Changing a nanobody against a flavin reductase like protein

The target is a flavin reductase like domain-containing protein from Eubacteriales.

Target sequence: MHTFQPCPIDVFESNPFTMLSKDWAVLTAGDEKKTNSMTISWGGFGVLWNKNVCYVFVRDSRYTKGFMDLCGTFSLTFFQKDFNRSILMYLGSVSGSREDKMKMTHLHVNYKDHIPFIDEGNLIVTCKMLSATRLTPDSFLDAEIEPQNYKNGDFHTMYIGEILTIMAR

Starting nanobody (VHH), numbered sequentially along the chain: DVQLVESGGGVVQPGGSLRLSCVASGYSISGFLMGWYRQAPGKEREKVAHITSDSLIFYADSAKGRFTISRDESKNTVYLQMNSLRPEDTAAYYCRAARFLGGDDYWGQGTLVTVSS

A model of the two together, with the target as the first chain:
């Protein structure tokens, strides 16, 4: 594999709708002692508070949430089209609290400025946490959202992270 | 409530074959990643195989070439065909159902496989 190279934000040319909803990403949080990763298909990119940001959403029940709340940073790893999607479905289905997902998939954690990411990816976005807001029933103005997505009360927290680095290979 | 019931375990000689079944009730398996895990006495539970809701398959190195995972949605059942069994395959085998991008994660109670010389 080629070495990751910086990708300036001004030349970042991707469709976030297909990147997230169809290609998916792996959200990774932690430090050099311990990390956890999960597949996501919801989120976004934007500008807020005069910063380039990622929006990511993590349910109360996810093991990754504890790492997000403790570490204050995270990364998004994107993969090339021919990457084994069974691995991505596994990472998005099972809890890291019950098994070592990197060991089970033979994936490797690497670091950029102490922020963990999945080495097998081809596009990496590292973030510093700016804001965390838990969605609650009062948040939903469309009455169909809660019964369709949160019947068991397992609400998302929206994390807004400032993009620190984009790396590609 | 989701229930997973494994069957098909037993005692077999080395080189033999077994087919494990996992019947699900209370939901359709089409919405879940279905997997097989095993745990030998005194060892950590390890993944054997999984099949995604869109039929993508993963095998652990210890299972490749010998085991085959499959599903039959009409019977709401997931199978593990185990061939060329070795004494090292002796373990309790567990079925798992995990909802992709959801919080649901269910385990069966297990079925014992013993491979004895």
């Amino acid at each position: 594999m080629h070495t990751f190279q910086p990708c300036p934000i001004d030349v970042f040319e991707s469709n976030p709708f297909t990147m997230l909803s169809k290609d998916w990403a792996v959200l990774t949080a932690g430090d050099e002692k311990k990390t956890n990763s999960m597949t996501i298909s919801w989120g976004g990119f934007g500008v807020l508070w005069n910063k380039n940001v990622c929006y990511v959403f993590v349910r109360d029940s996810r093991y990754t949430k504890g790492f997000m709340d403790l570490c204050g940073t995270f990364s998004l790893t994107f993969f090339q089209k021919d990457f084994n999607r069974s691995i991505l479905m596994y990472l998005g289905s099972v809890s890291g609290s019950r098994e070592d997902k990197m060991k089970m998939t033979h994936l490797h954690v690497n670091y950029k400025d102490h922020i963990p990411f999945i080495d097998e990816g081809n596009l990496i976005v590292t973030c510093k946490m700016l804001s965390a807001t838990r969605l609650t029933p009062d948040s939903f103005l469309d009455a169909e959202i809660e019964p369709q997505n949160y019947k068991n009360g397992d609400f998302h927290t929206m994390y807004i992270g400032e993009i620190l680095t984009i790396m590609a290979r | 409530d989701v229930q997973l019931v494994e069957s098909g375990g037993g005692v077999v000689q080395p080189g033999g074959s077994l087919r494990l079944s996992c019947v699900a009730s209370g939901y359709s398996i089409s919405g879940f990643l279905m997997g097989w895990y095993r745990q030998a006495p005194g060892k950590e539970r390890e993944k054997v195989a999984h099949i995604t809701s869109d039929s993508l398959i993963f095998y652990a190195d210890s299972a490749k070439g010998r085991f085959t995972i499959s599903r039959d949605e009409s019977k709401n059942t997931v199978y593990l065909q185990m061939n060329s069994l070795r004494p090292e395959d002796t373990a309790a085998y567990y079925c798992r159902a995990a909802r992709f991008l959801g919080g649901d994660d269910y385990w069966g109670q297990g079925t014992l496989v013993t491979v004895s010389s």

All structures and binding effects here are computed rather than measured, so they may be mistaken.

What happens with T52I, in the binder's CDR2 loop?

Result: The variant scores below the starting design, which remains the parent sequence. Isoleucine replaces a small polar side chain with a larger nonpolar one. Neither version can be placed reliably on the target, so contacts cannot explain the drop.

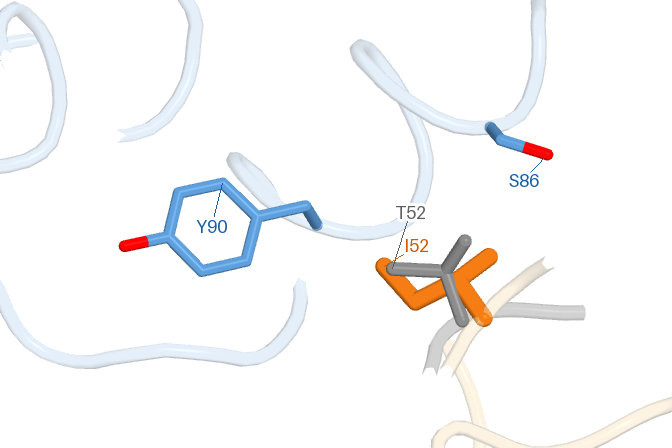
T52I near target S86 and Y90, with the old binder laid onto the new pose, the old side chain gray, the new one orange and target residues blue. These views use one predicted model apiece and draw its polar contacts as dashes; the text follows the consensus of the predictions, so the two can differ.

What does A98Q do in CDR3?

Result: The ranking is essentially unchanged, and alanine stays. With the longer, polar glutamine, the binder's placement is still uncertain.

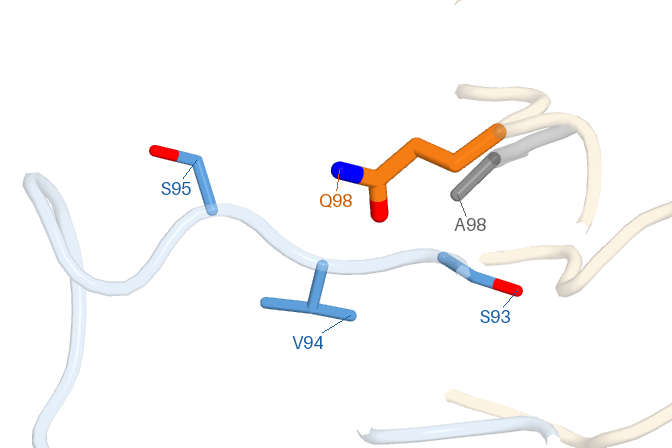
A98Q beside target S93, V94 and S95.

How does T52V fare in CDR2?

Result: It ranks better and becomes the parent sequence. The binder now has a well-defined placement, with V52 against target S86, M89 and Y90. Valine keeps threonine's shape but trades its hydroxyl for a methyl group. Given the isoleucine result, this helical patch probably suits a side chain that is both nonpolar and small.

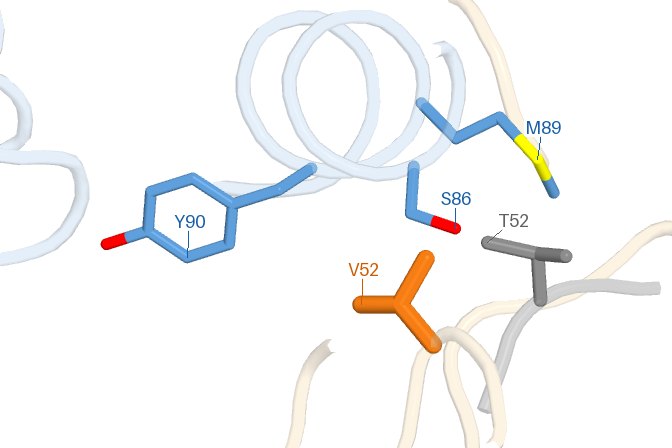
T52V with target S86, M89 and Y90.

What about S53G, next door in CDR2?

Result: This change is predicted to diminish binding and is dropped. Binder S53 hydrogen bonds to target S86, whereas the glycine variant has no dependable placement. In this parent sequence, the loop may rely on that bond or on serine's less flexible backbone.

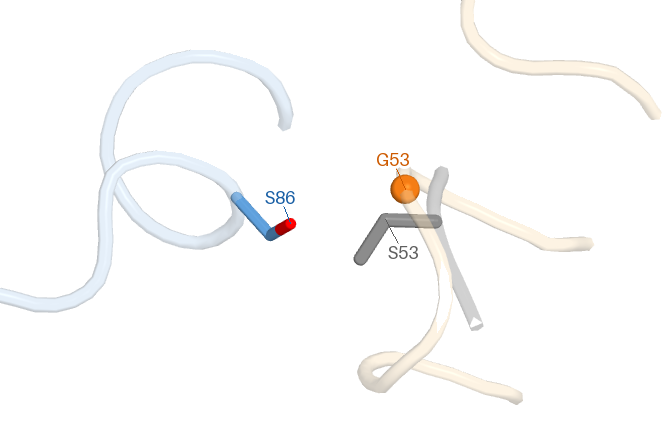
S53G next to target S86.

How does G103P in CDR3 affect the prediction?

Result: Proline comes out ahead and is carried forward. Glycine has no lasting contact with the target, while P103 rests against target R59. The new contact, perhaps helped by a stiffer loop, seems to outweigh the loss of a backbone hydrogen bond between binder G102 and target G92.

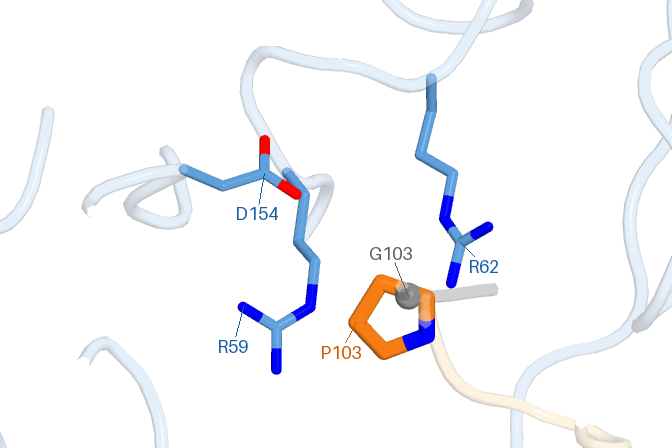
G103P with target R59, R62 and D154.

What follows from H50Y in CDR2?

Result: H50Y is predicted to boost binding and joins the parent sequence. Histidine lies against target Y90. Tyrosine keeps that contact and also reaches target E99, touching it and forming a hydrogen bond. Its longer reach may account for the gain, though the hydrogen bond itself need not be the cause.

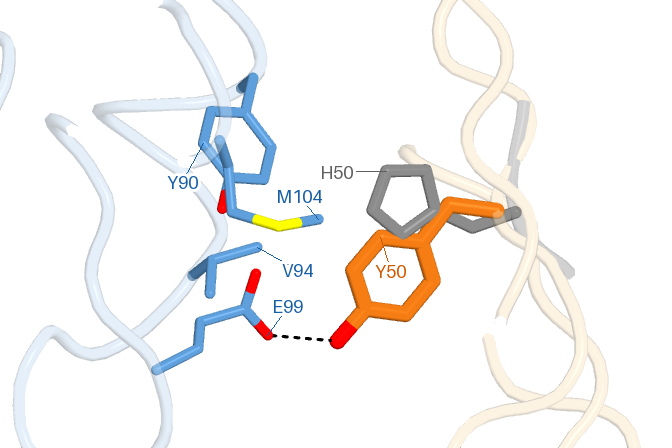
H50Y among target Y90, V94, E99 and M104.

Where does P103E, in CDR3, leave the design?

Result: It ranks far worse, so proline stays. Glutamate forms a salt bridge with target R59 and touches W42. Binder F100 gains contacts with target W24 and T39, and binder L101 a backbone hydrogen bond with target G92. However, binder V52 loses target Y90, binder L101 loses target W24, and the binder's G102 backbone no longer bonds to target R62. An attractive charge pair apparently cannot make up for this rearrangement.

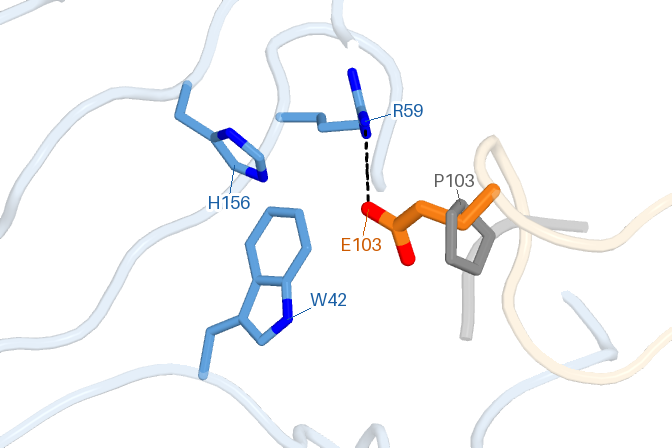
P103E with target W42, R59 and H156, the old binder laid onto the new pose.

What is the effect of Y50D in CDR2?

Result: The variant scores about level with the parent sequence, which keeps tyrosine. Aspartate gives up the contacts with target Y90 and E99, including the hydrogen bond, and puts a negative charge near the equally negative E99. These contacts do not explain why the ranking holds.

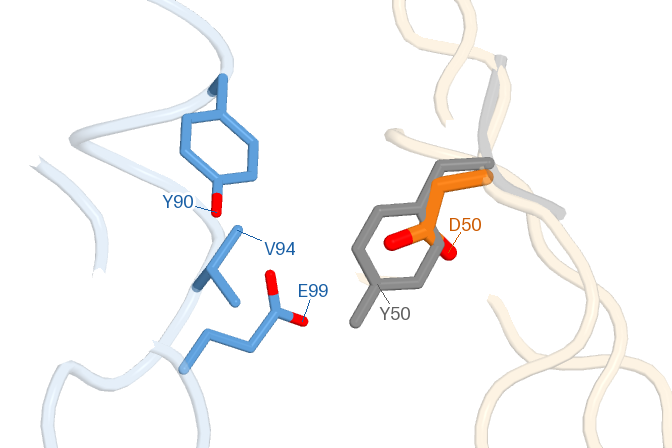
Y50D near target Y90, V94 and E99.

How does S53D in CDR2 compare?

Result: The prediction hardly moves, and serine is retained. Aspartate hydrogen bonds to target S86 as serine does, and binder S55 gains a bond to the same residue. The extra polar contact brings no evident advantage.

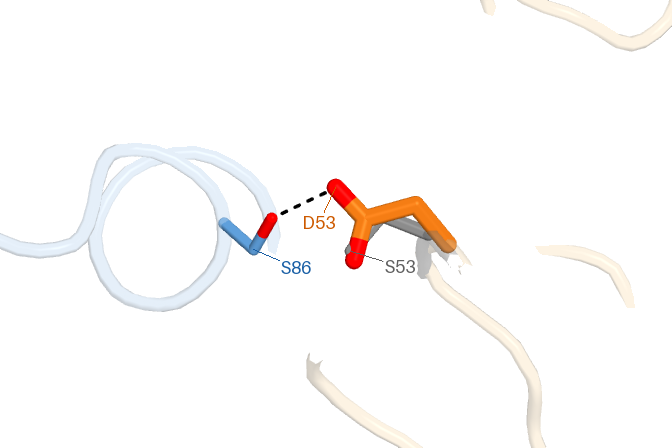
S53D beside target S86.

What comes of A98L in CDR3?

Result: Leucine scores above alanine and is adopted. Alanine only grazes target S93, while leucine sits firmly against it. Binder L101 also gains a backbone hydrogen bond with target G92, although binder L33 loses contact with target S93. The larger nonpolar side chain plausibly fills a gap and helps seat CDR3.

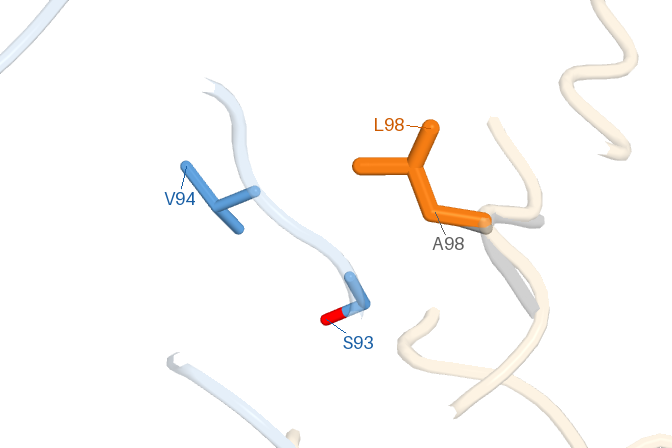
A98L with target S93 and V94.

What do S53G/F58L/F100Y do together, across CDR2 and CDR3?

Result: The combination comes out ahead in the prediction and becomes the parent sequence. G53 gives up serine's hydrogen bond to target S86 and only brushes S86 and M89. L58 keeps phenylalanine's contacts with target Y90 and M104, and Y100 still lies against target M89.

Nearby, binder V52 trades its packing against target S86 for a backbone hydrogen bond to it and gains contact with M89, while binder L33 regains target S93. Glycine, unfavorable earlier, may let CDR2 settle differently in this setting, but this variant alone cannot assign credit to any one change.

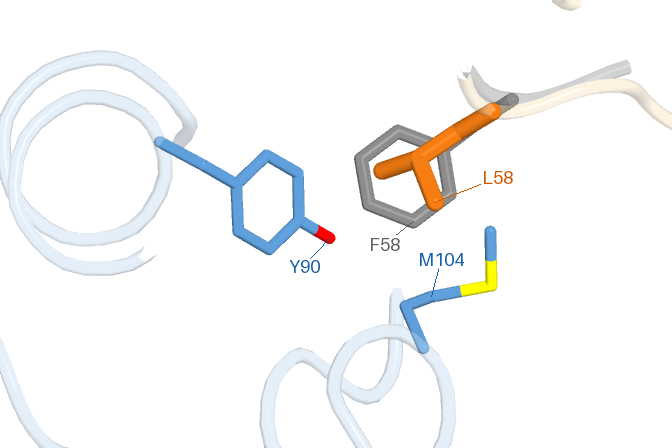
F58L with target Y90 and M104.

What if G53S puts serine back in CDR2?

Result: The variant scores far below the parent sequence, so glycine stays. Serine recovers its hydrogen bond to target S86, but the backbones of binder V52 and D54 lose theirs. V52 leans against target S86 instead and loses Y90. This isolates position 53 and suggests that having no side chain now lets the backbone approach the helix. The preference is the reverse of the earlier one, so it appears to depend on the surrounding sequence.

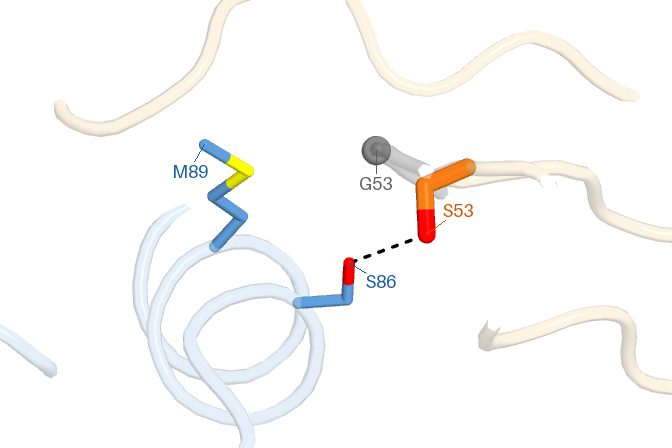
G53S near target S86 and M89.

How does S55Y/L58E/Y100F, spanning CDR2 and CDR3, turn out?

Result: It is predicted to diminish binding sharply and is set aside. Y55 exchanges serine's hydrogen bonds to target N84 and S86 for contacts with S86, I87, Y90 and T105 and a bond to the M104 backbone. E58 loses leucine's hold on target Y90 and M104, while F100 touches target W24, T39 and G92 as well as M89.

Binder I57 picks up target Y90 and M104, and binder Y59 bonds to target E99, but binder Y50 loses both Y90 and E99. A charge facing a nonpolar patch and the loss of serine's bonds are plausible costs, though the changes cannot be separated here.

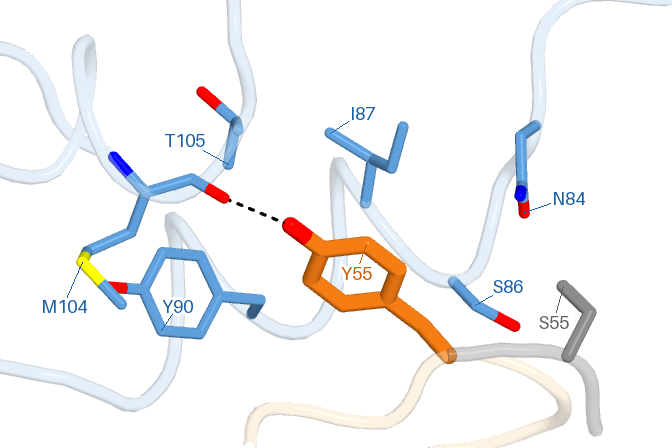
S55Y among target N84, S86, I87, Y90, M104 and T105.

What does the prediction make of L56I in CDR2?

Result: Isoleucine comes out far behind, and leucine is kept. Both touch target S86 and I87, but only leucine reaches Y90. Binder L33 also loses target Y90, and binder S55 loses its backbone bond to target S86. The two side chains are isomers, so branching closer to the backbone probably spoils the fit.

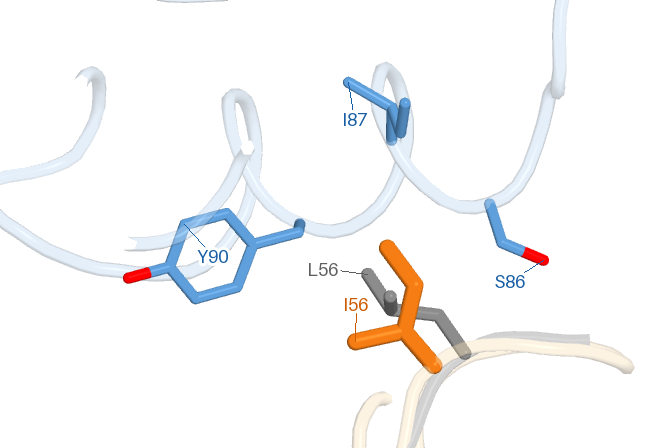
L56I with target S86, I87 and Y90.

What happens with Y100L in CDR3?

Result: This variant ranks much worse and is not kept. Leucine touches target M89 as tyrosine does, and binder K47 gains contact with target E99. Yet binder D54 and S55 lose their backbone bonds to target S86, and binder L101 merely rests against target G92 instead of bonding to it. The aromatic ring may help position both loops.

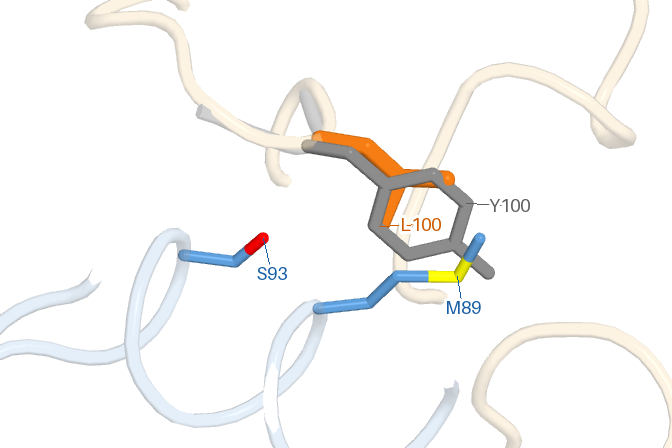
Y100L beside target M89 and S93.

How do G53E/D54T/L98S fare together in CDR2 and CDR3?

Result: They score far below the parent sequence, and none is carried forward. Where glycine makes only light contact, E53 bonds to target S86 and presses on M89. T54 loses aspartate's backbone bond to S86 and has no stable contact. S98 only skims target S93, whereas leucine covers S93 and V94.

Binder V52 and S55 also lose their backbone bonds to target S86, and S55 its bond to target N84. New contacts from binder K47 to target M104 and binder V52 to target S86 apparently do not compensate. The disturbed CDR2 bonds, the reduced CDR3 packing or both could be responsible.

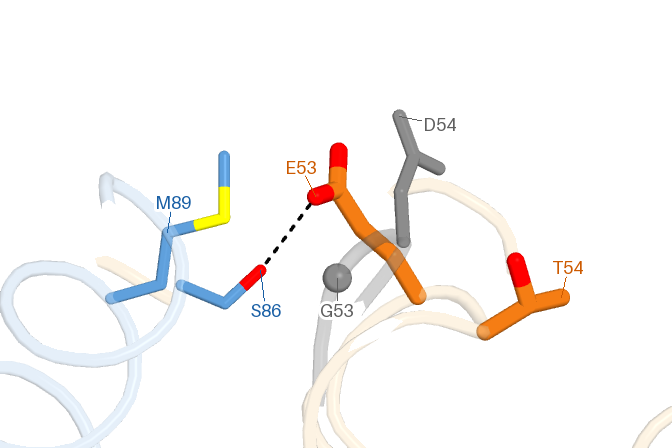
G53E/D54T near target S86 and M89.

What is the effect of L101S in CDR3?

Result: Serine is predicted to diminish binding greatly, so leucine stays. L101 nestles against target W24, T39 and S41 and bonds backbone to backbone with G92, while S101 holds no stable contact. Binder G102 and P103 also lose target R62 and R59, respectively. Binder K47 gains contacts with target E99 and M104, and binder V52 with target S86, but these seem a poor exchange for a leucine that probably anchors this stretch of CDR3.

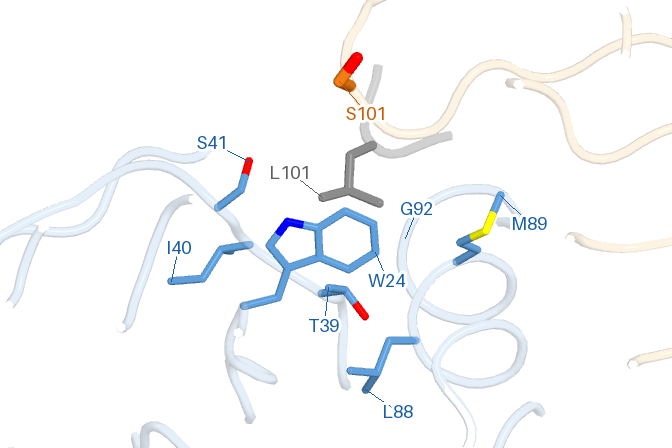
L101S with target W24, T39, I40, S41, L88, M89 and G92.

Which design ranks best overall?

It carries H50Y/T52V/S53G/F58L/A98L/F100Y/G103P, ranks far better than the start and has a confidently predicted interface.

Final sequence: DVQLVESGGGVVQPGGSLRLSCVASGYSISGFLMGWYRQAPGKEREKVAYIVGDSLILYADSAKGRFTISRDESKNTVYLQMNSLRPEDTAAYYCRALRYLGPDDYWGQGTLVTVSS

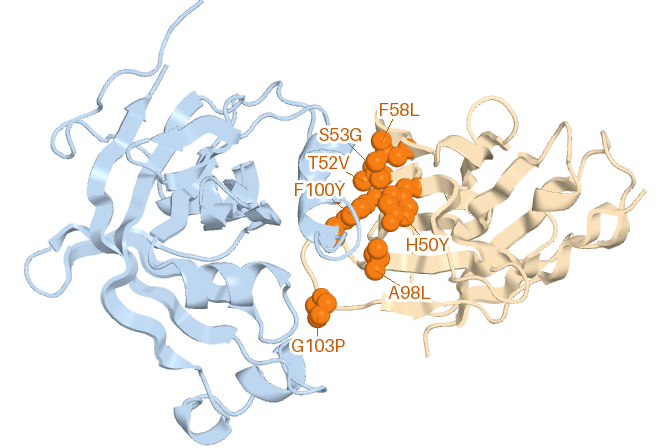
The whole final complex, with the target pale blue, the binder pale orange and side chains that differ from the start as orange spheres.

What does this target want from a binder?

The predictions favor a CDR2 fitted closely to the target helix bearing S86, I87, M89 and Y90. On the binder, that means a small nonpolar valine at 52, leucine rather than isoleucine at 56, and probably a nonpolar residue at 58. The backbones of binder V52, D54 and S55 hydrogen bond to target S86, and the small polar S55 also reaches target N84. Glycine at 53 supports this arrangement in the final sequence, though it is disfavored in an earlier one. Binder Y50 and the framework residue K47 engage target E99, but position 50 also tolerates aspartate.

In CDR3, the predictions favor leucine at 98 against target S93 and V94, an aromatic ring at 100 against target M89, leucine at 101 against target W24, T39 and S41, and proline at 103 beside target R59.

They disfavor isoleucine at binder 52 or 56, leucine at 100, serine at 101 and glutamate at 103. More generally, they argue against gaining a side-chain hydrogen bond at the cost of the binder's backbone bonds to target S86.